Nanobody variants against an antibiotic biosynthesis monooxygenase

The target was an antibiotic biosynthesis monooxygenase from Alteromonadaceae.

Target sequence: MVTEMARLVVSPENKIRFEKAVSLAVEHFKQAEGCHSFALDAVIENEGEYVLLVRWDSVEAHMETFRQSEGFAAWRSLVSEFFIAPPAVVHTRTVIDGF

Starting nanobody, numbered sequentially along the chain: DVQLVESGGGLVQAGGSLRLSCAASGFTFSDSLMYWGRQAPGKGREWVSGISDDGDITAYASSVKGRFTISRDNAKNTLYLQMNNLKPEDTALYYCARFHITRIGDGILLSTHWGQGTQVTVSS

Backbone model:
Amino acid sequence: MVTEMARLVVSPENKIRFEKAVSLAVEHFKQAEGCHSFALDAVIENEGEYVLLVRWDSVEAHMETFRQSEGFAAWRSLVSEFFIAPPAVVHTRTVIDGF
Amino acid sequence: DVQLVESGGGLVQAGGSLRLSCAASGFTFSDSLMYWGRQAPGKGREWVSGISDDGDITAYASSVKGRFTISRDNAKNTLYLQMNNLKPEDTALYYCARFHITRIGDGILLSTHWGQGTQVTVSS
């Protein structure tokens, strides 16, 4: 189990439209093989900045299986035109589960 | 309380057209994100098309892009799917769905409400 952490940046005037577009895409992640959760957090310090948090079975489930799926194509069609910087993506695992 | 009622399905020849409707009640339609899904026999549910509350944002599955058009009439609380150039692989139960969106600090909590569906059968 790994977490996709993607930093997404949009123009502040497009925040509401971007959030609606992401909401329309949630079902694709819900139906995606090996996907367990989906959340979009707004960065409080920086308007228009977001962190996408998605839990996957593995890095491969995200970077190979999902990226080749119809769900990824739909995600890109919904959100890619909002980005004013390339998404920055890492994958993490929990090393301390403190509570 | 939430009701979604699909209509407009039927039997149609390949290359033909159908227009599906989804009548909504029990919630504020003009504040809801909506989509069409479909389920072919023996397969899981497939997302077809989605539309934002004001209609400004639309998206389509690659298998239907260019052939299907989603629209909504917020004055009539109705969602539409215009399906053109239908193919046998479009045969499925088509249903509309409503996303109930709650903004919370850790993400979006979704309640999804589904209609009963309307059958579309495309013959060759």
């Amino acid at each position: 189990m790994v977490t996709e952490m993607a930093r997404l940046v949009v123009s502040p005037e497009n925040k509401i439209r971007f959030e609606k577009a992401v909401s329309l895409a949630v079902e694709h992640f819900k139906q995606a093989e090996g996907c367990h959760s989906f959340a979009l957090d707004a960065v409080i310090e920086n308007e228009g900045e977001y962190v996408l948090l998605v839990r996957w079975d593995s890095v491969e489930a995200h970077m190979e299986t999902f990226r080749q799926s119809e769900g990824f194509a739909a995600w890109r069609s919904l959100v890619s035109e909002f980005f004013i910087a390339p998404p920055a993506v890492v994958h993490t695992r929990t090393v301390i589960d403190g509570f | 309380d939430v009701q979604l009622v699909e209509s407009g399905g039927g039997l149609v020849q390949a290359g033909g057209s159908l227009r599906l409707s989804c009548a909504a009640s029990g919630f504020t339609f003009s504040d809801s994100l909506m989509y069409w899904g479909r389920q072919a026999p023996g397969k899981g549910r497939e997302w077809v098309s989605g539309i934002s509350d004001d209609g400004d944002i639309t998206a389509y599955a690659s298998s239907v892009k260019g052939r299907f058009t989603i629209s909504r009439d917020n004055a009539k609380n109705t969602l539409y799917l215009q399906m053109n150039n239908l193919k046998p692989e479009d045969t499925a139960l088509y249903y509309c769905a409503r996303f109930h969106i709650t903004r919370i600090g850790d993400g979006i909590l979704l309640s999804t409400h589904w209609g009963q569906g309307t059958q579309v059968t495309v013959s060759s």

All structures, and all verdicts on whether a mutation helped, hurt or preserved binding, were computed rather than measured.

In round 1, Leu33His in CDR1 was likely a setback. The leucine had rested against the target's Ser23 and Leu24. The histidine variant could not be placed reliably on the target, leaving no new contacts to interpret, and the starting design remained the baseline.

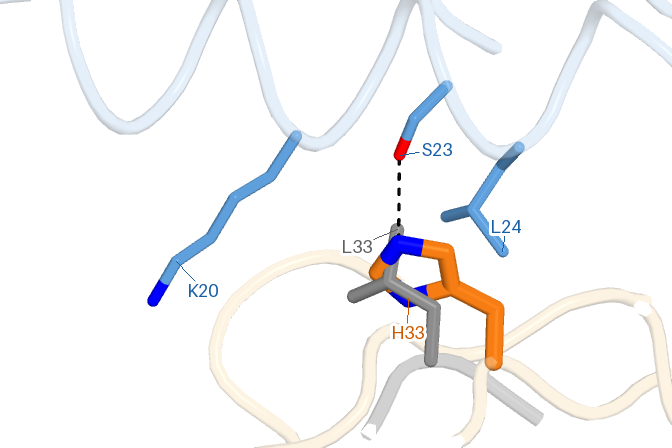
Leu33His near target Lys20, Ser23 and Leu24, with the old side chain in gray, the new one in orange and target residues in blue. These views use one predicted model apiece and draw its polar contacts as dashes; the text counts only contacts that most of the models share.

In round 2, there was reason to expect that Ser52Thr in CDR2 made binding stronger. Both side chains only grazed target Lys20 and Leu24, so the extra methyl group may have acted through its neighbors. Binder Leu33 gained contact with target Lys20, binder Phe99 met target Leu24, and binder Ile57 traded target Ala21 for Phe82. Thr52 was carried forward.

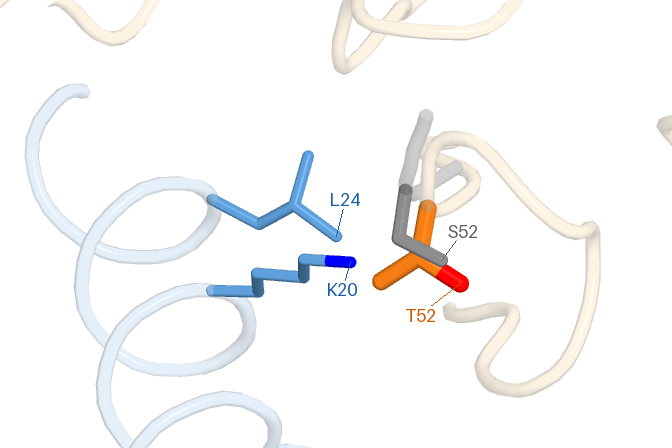
Ser52Thr beside target Lys20 and Leu24.

In round 3, the CDR3 variant Ile108Arg was, by the model's reckoning, a stronger binder than the baseline. Isoleucine had hardly reached target Glu19, whereas the longer, positively charged arginine formed a salt bridge with it, the probable source of the gain. Binder Tyr35 also picked up a hydrogen bond to target Glu27. Arg108 joined the baseline.

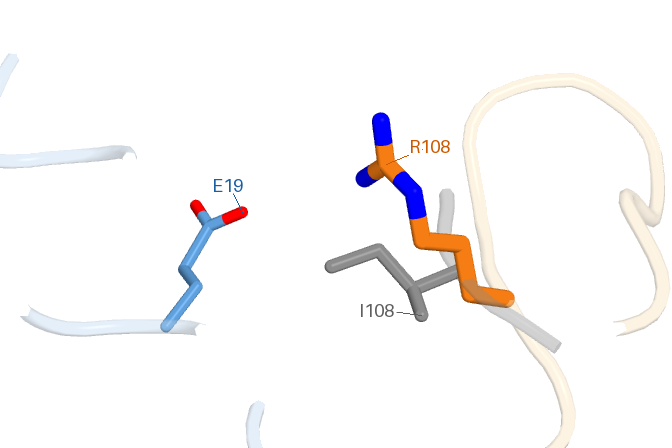
Ile108Arg beside target Glu19.

Round 4 applied Leu33His to the updated baseline, and the predicted outcome for target engagement was a large loss. Leucine had been touching target Ser23, while histidine again gave no dependable structure. A polar ring may be unwelcome here, though no contacts could confirm that.

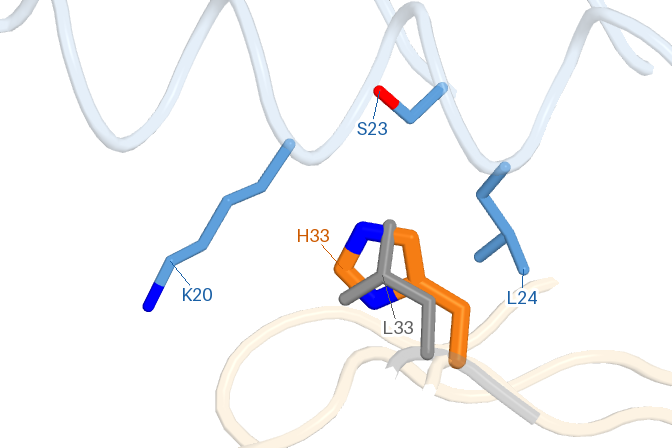
Leu33His with target Lys20, Ser23 and Leu24.

In round 5, Leu110Phe in CDR3 appeared highly detrimental to modelled binding. Leucine had leaned on target Ser23, but phenylalanine lay against Val26 instead, and binder Tyr35 lost its hydrogen bond to target Glu27. The bulkier ring may have nudged the interface out of register.

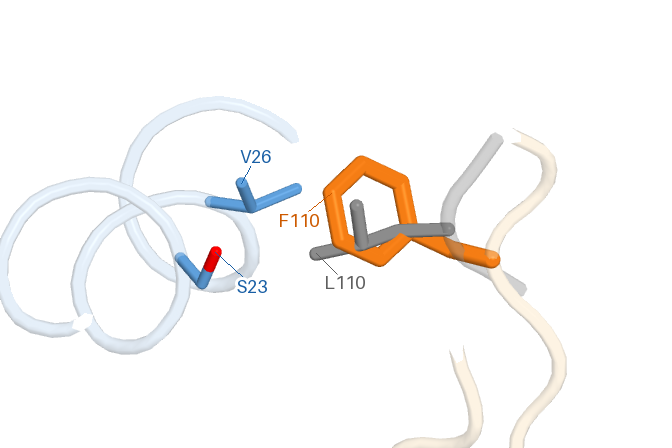
Leu110Phe near target Ser23 and Val26.

Round 6 combined CDR2 and CDR3 mutations in Ala59His/Phe99Ile, which conferred much better predicted binding than the baseline. Alanine had contacted only target Leu78. Histidine kept that contact, reached Ala74 and hydrogen-bonded to Ser77, while isoleucine at 99 sat against target Leu24 just as phenylalanine had. The contacts pointed to His59, whose ring can both fill space and pair with a hydroxyl, but neither mutation was tested alone. Both were kept.

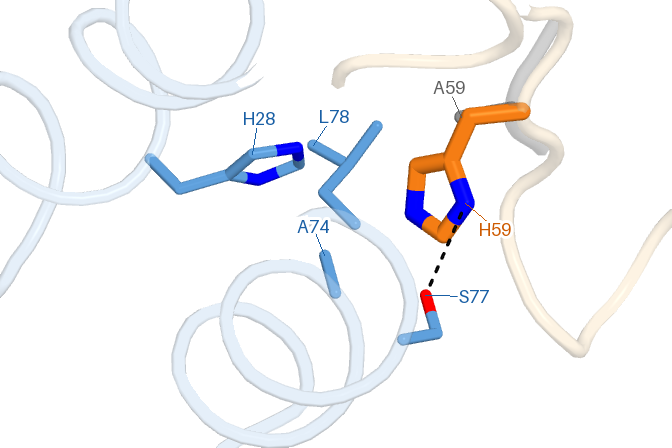
Ala59His among target His28, Ala74, Ser77 and Leu78.

In round 7, Ile57Glu in CDR2 was likely a step backward. Isoleucine had lightly brushed target Arg17, Ala21, Leu24, Leu78 and Phe82. Glutamate formed a salt bridge with Arg17, but binder Asp56 lost its own, and the new charge sat near target Glu81. Binder Ser62 also lost its hydrogen bond to target Glu70. The mutation seemed to swap one bridge for another while adding repulsion.

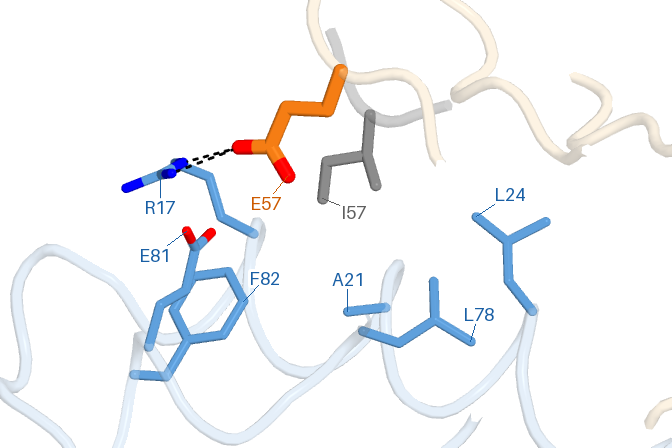
Ile57Glu among target Arg17, Ala21, Leu24, Leu78, Glu81 and Phe82.

In round 8, Leu33Phe could be expected to make binding neither stronger nor weaker. Phenylalanine retained leucine's contacts with target Ser23 and Leu24 and added Lys20. The site apparently accepted a larger nonpolar group without rewarding it, and Leu33 stayed.

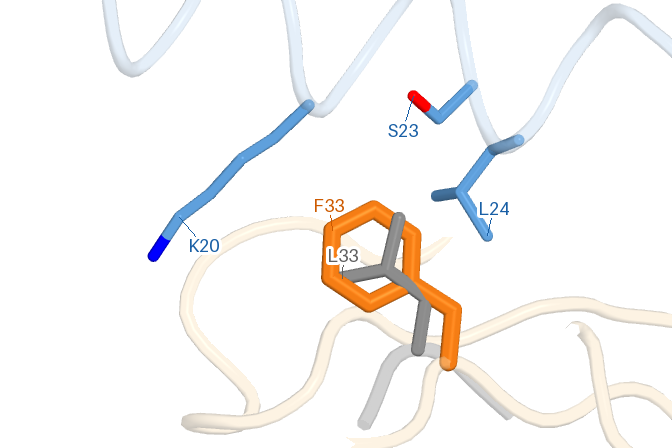
Leu33Phe near target Lys20, Ser23 and Leu24.

In round 9, the CDR2 variant Ile51Tyr was computed to be a far weaker binder than the baseline. Both residues only skimmed target Leu24, although binder Leu33 lost its contact there. That hardly explained so large a drop. This position usually faces the nanobody's core, where tyrosine may not fit.

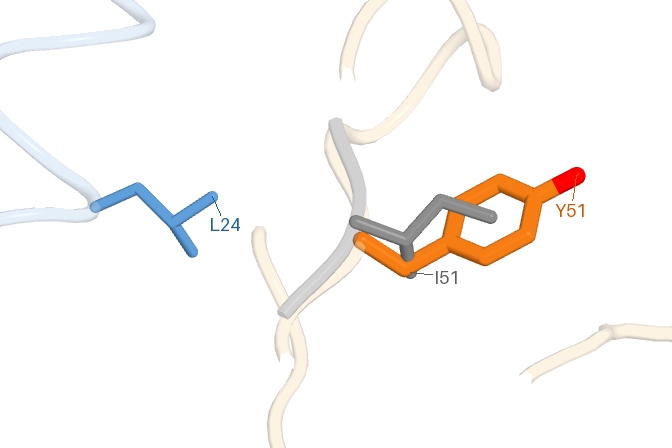
Ile51Tyr near target Leu24.

In round 10, the modelled outcome of Gly50Tyr in CDR2 was a large loss of engagement. Glycine had scarcely touched target Leu24. Tyrosine pressed against target Leu24, His28 and Leu78, hydrogen-bonding to His28 and the Leu24 backbone, while binder Tyr35 lost its packing with target Glu27. Despite the added contacts, the ring probably crowded an already close fit.

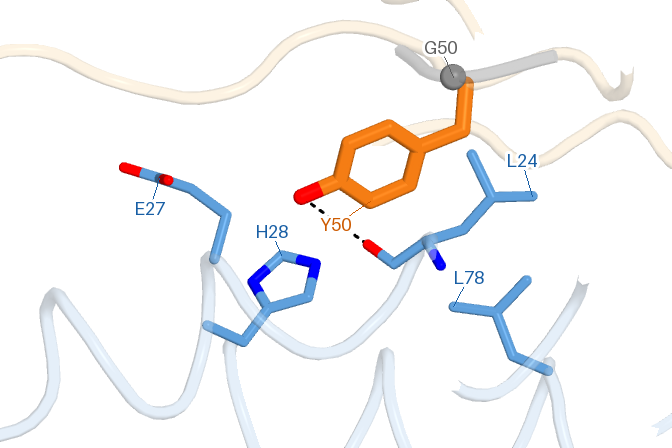
Gly50Tyr among target Leu24, Glu27, His28 and Leu78.

In round 11, His100Glu in CDR3 appeared inconsequential for predicted binding. Neither residue made a lasting contact with the target, which plausibly explained why the new charge mattered so little. The baseline kept His100.

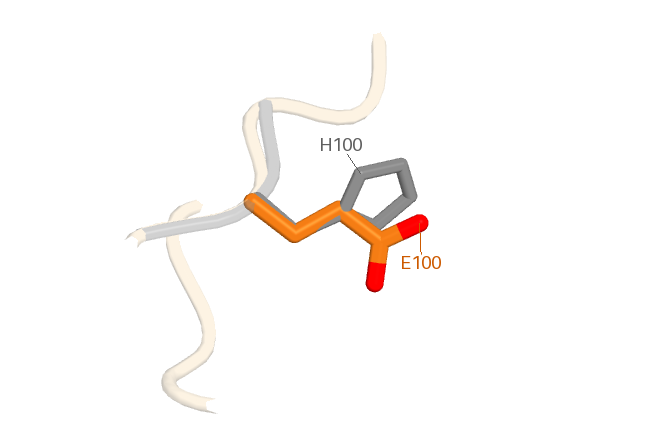
His100Glu, with no target residue close enough to be drawn.

In round 12, Asp53Glu/Arg108Asn, judged against the baseline, conferred greatly diminished binding in the model. In CDR2, glutamate preserved aspartate's salt bridge to target Lys20. The short, neutral asparagine at 108 gave up the bridge to target Glu19 and found no replacement. That loss was the likelier cause, consistent with round 3, but the two mutations were not separated.

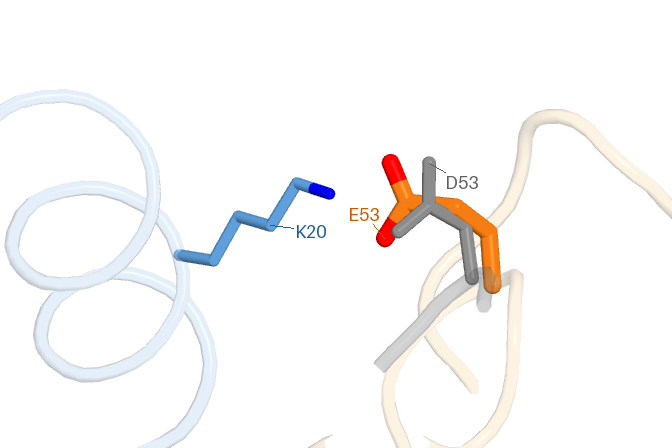
Asp53Glu beside target Lys20.

In round 13, Leu33Ala was likely a wash, and it was not retained. Alanine gave up leucine's packing against target Ser23 and Leu24, keeping only a glancing touch on the latter. With small and large nonpolar residues both tolerated, histidine's trouble looked more like polarity than size.

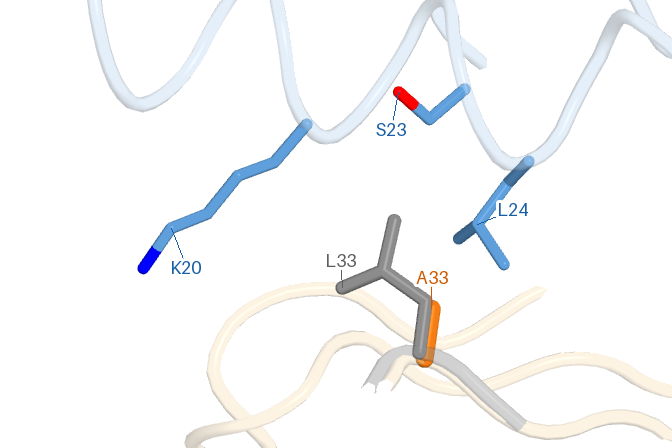
Leu33Ala near target Lys20, Ser23 and Leu24.

In round 14, there was reason to expect that Ile51Pro made binding much weaker. Proline sat more snugly on target Leu24 than isoleucine had, but binder Asp56 lost its bridge to target Arg17, and binder His59 lost contact with target Ala74. Proline restricts the backbone and lacks an amide hydrogen, so it may have distorted CDR2.

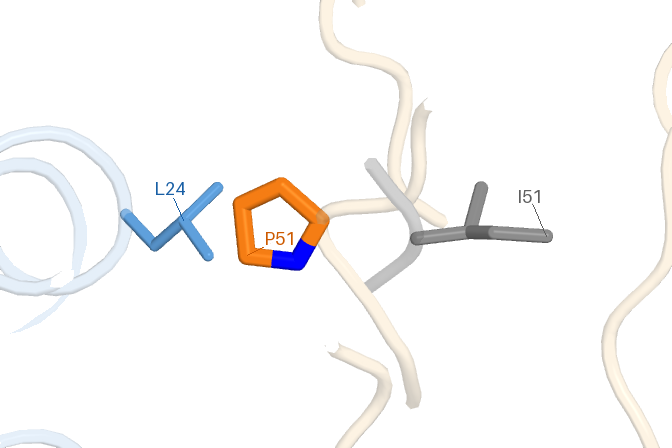
Ile51Pro near target Leu24, with the old binder laid onto the new pose.

In round 15, the Asp56Glu/Leu110Ser variant was, by the model's reckoning, a weaker binder than the baseline. Despite keeping the charge, the longer glutamate in CDR2 lost the salt bridge to target Arg17. Serine only grazed target Val26, where leucine had rested on both Ser23 and Val26. Either loss could have been responsible.

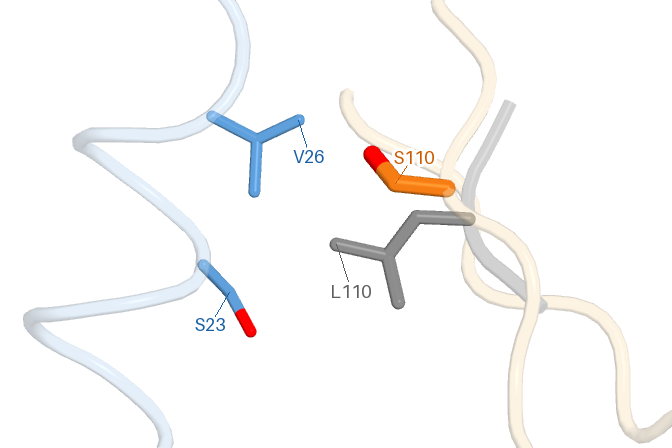
Leu110Ser near target Ser23 and Val26.

In round 16, the predicted outcome of Ile57Trp was a steep loss of engagement. Tryptophan turned isoleucine's light touches on target Ala21, Leu24 and Leu78 into firm contacts. Those did not explain the result, though the large indole may have been hard to accommodate.

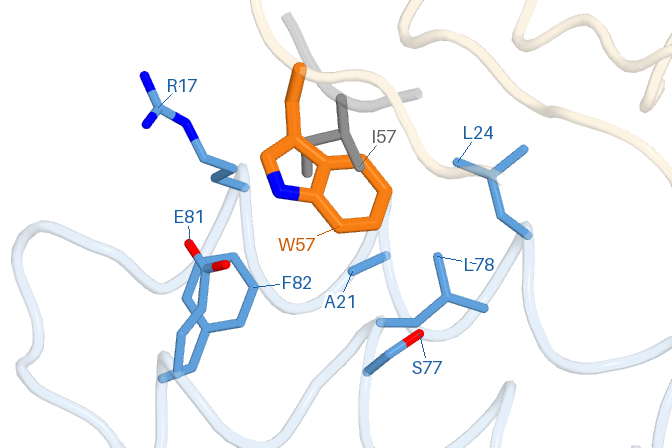
Ile57Trp among target Arg17, Ala21, Leu24, Ser77, Leu78, Glu81 and Phe82.

The best design overall was the baseline from round 6, carrying Ser52Thr/Ala59His/Phe99Ile/Ile108Arg. It had a confidently modelled interface and was predicted to bind far better than the start.

Final sequence: DVQLVESGGGLVQAGGSLRLSCAASGFTFSDSLMYWGRQAPGKGREWVSGITDDGDITHYASSVKGRFTISRDNAKNTLYLQMNNLKPEDTALYYCARIHITRIGDGRLLSTHWGQGTQVTVSS

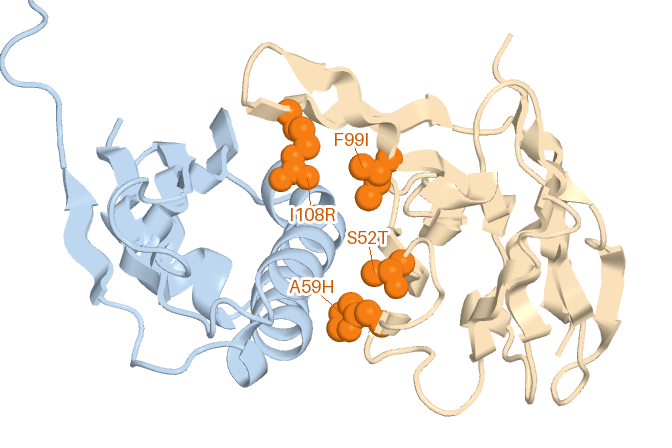
The whole final complex, with the target in pale blue, the binder in pale orange and side chains that differ from the start as orange spheres.

On this helical face of the target, the predictions favored matched charges around modest nonpolar contacts. Binder Arg108 paired with target Glu19, binder Asp53 and Asp54 with target Lys20, and binder Asp56 with target Arg17. Hydrogen bonds ran from binder Tyr35, His59 and Ser62 to target Glu27, Ser77 and Glu70, respectively. For packing, binder Leu33 and Ile99 covered target Leu24, binder Leu110 covered target Ser23 and Val26, and framework Trp47 lay against target Glu27 and His28. Threonine was preferred to serine at binder position 52, and His59 and Ile99 were favored as a pair.

Elsewhere on the binder, the predictions allowed alanine, leucine or phenylalanine at 33 and either residue tried at 100. They favored keeping Gly50, Ile51, Ile57 and Leu110, and avoiding large aromatics at those positions, along with histidine at 33, proline at 51 and a negative charge at 57, even where a mutation added contacts.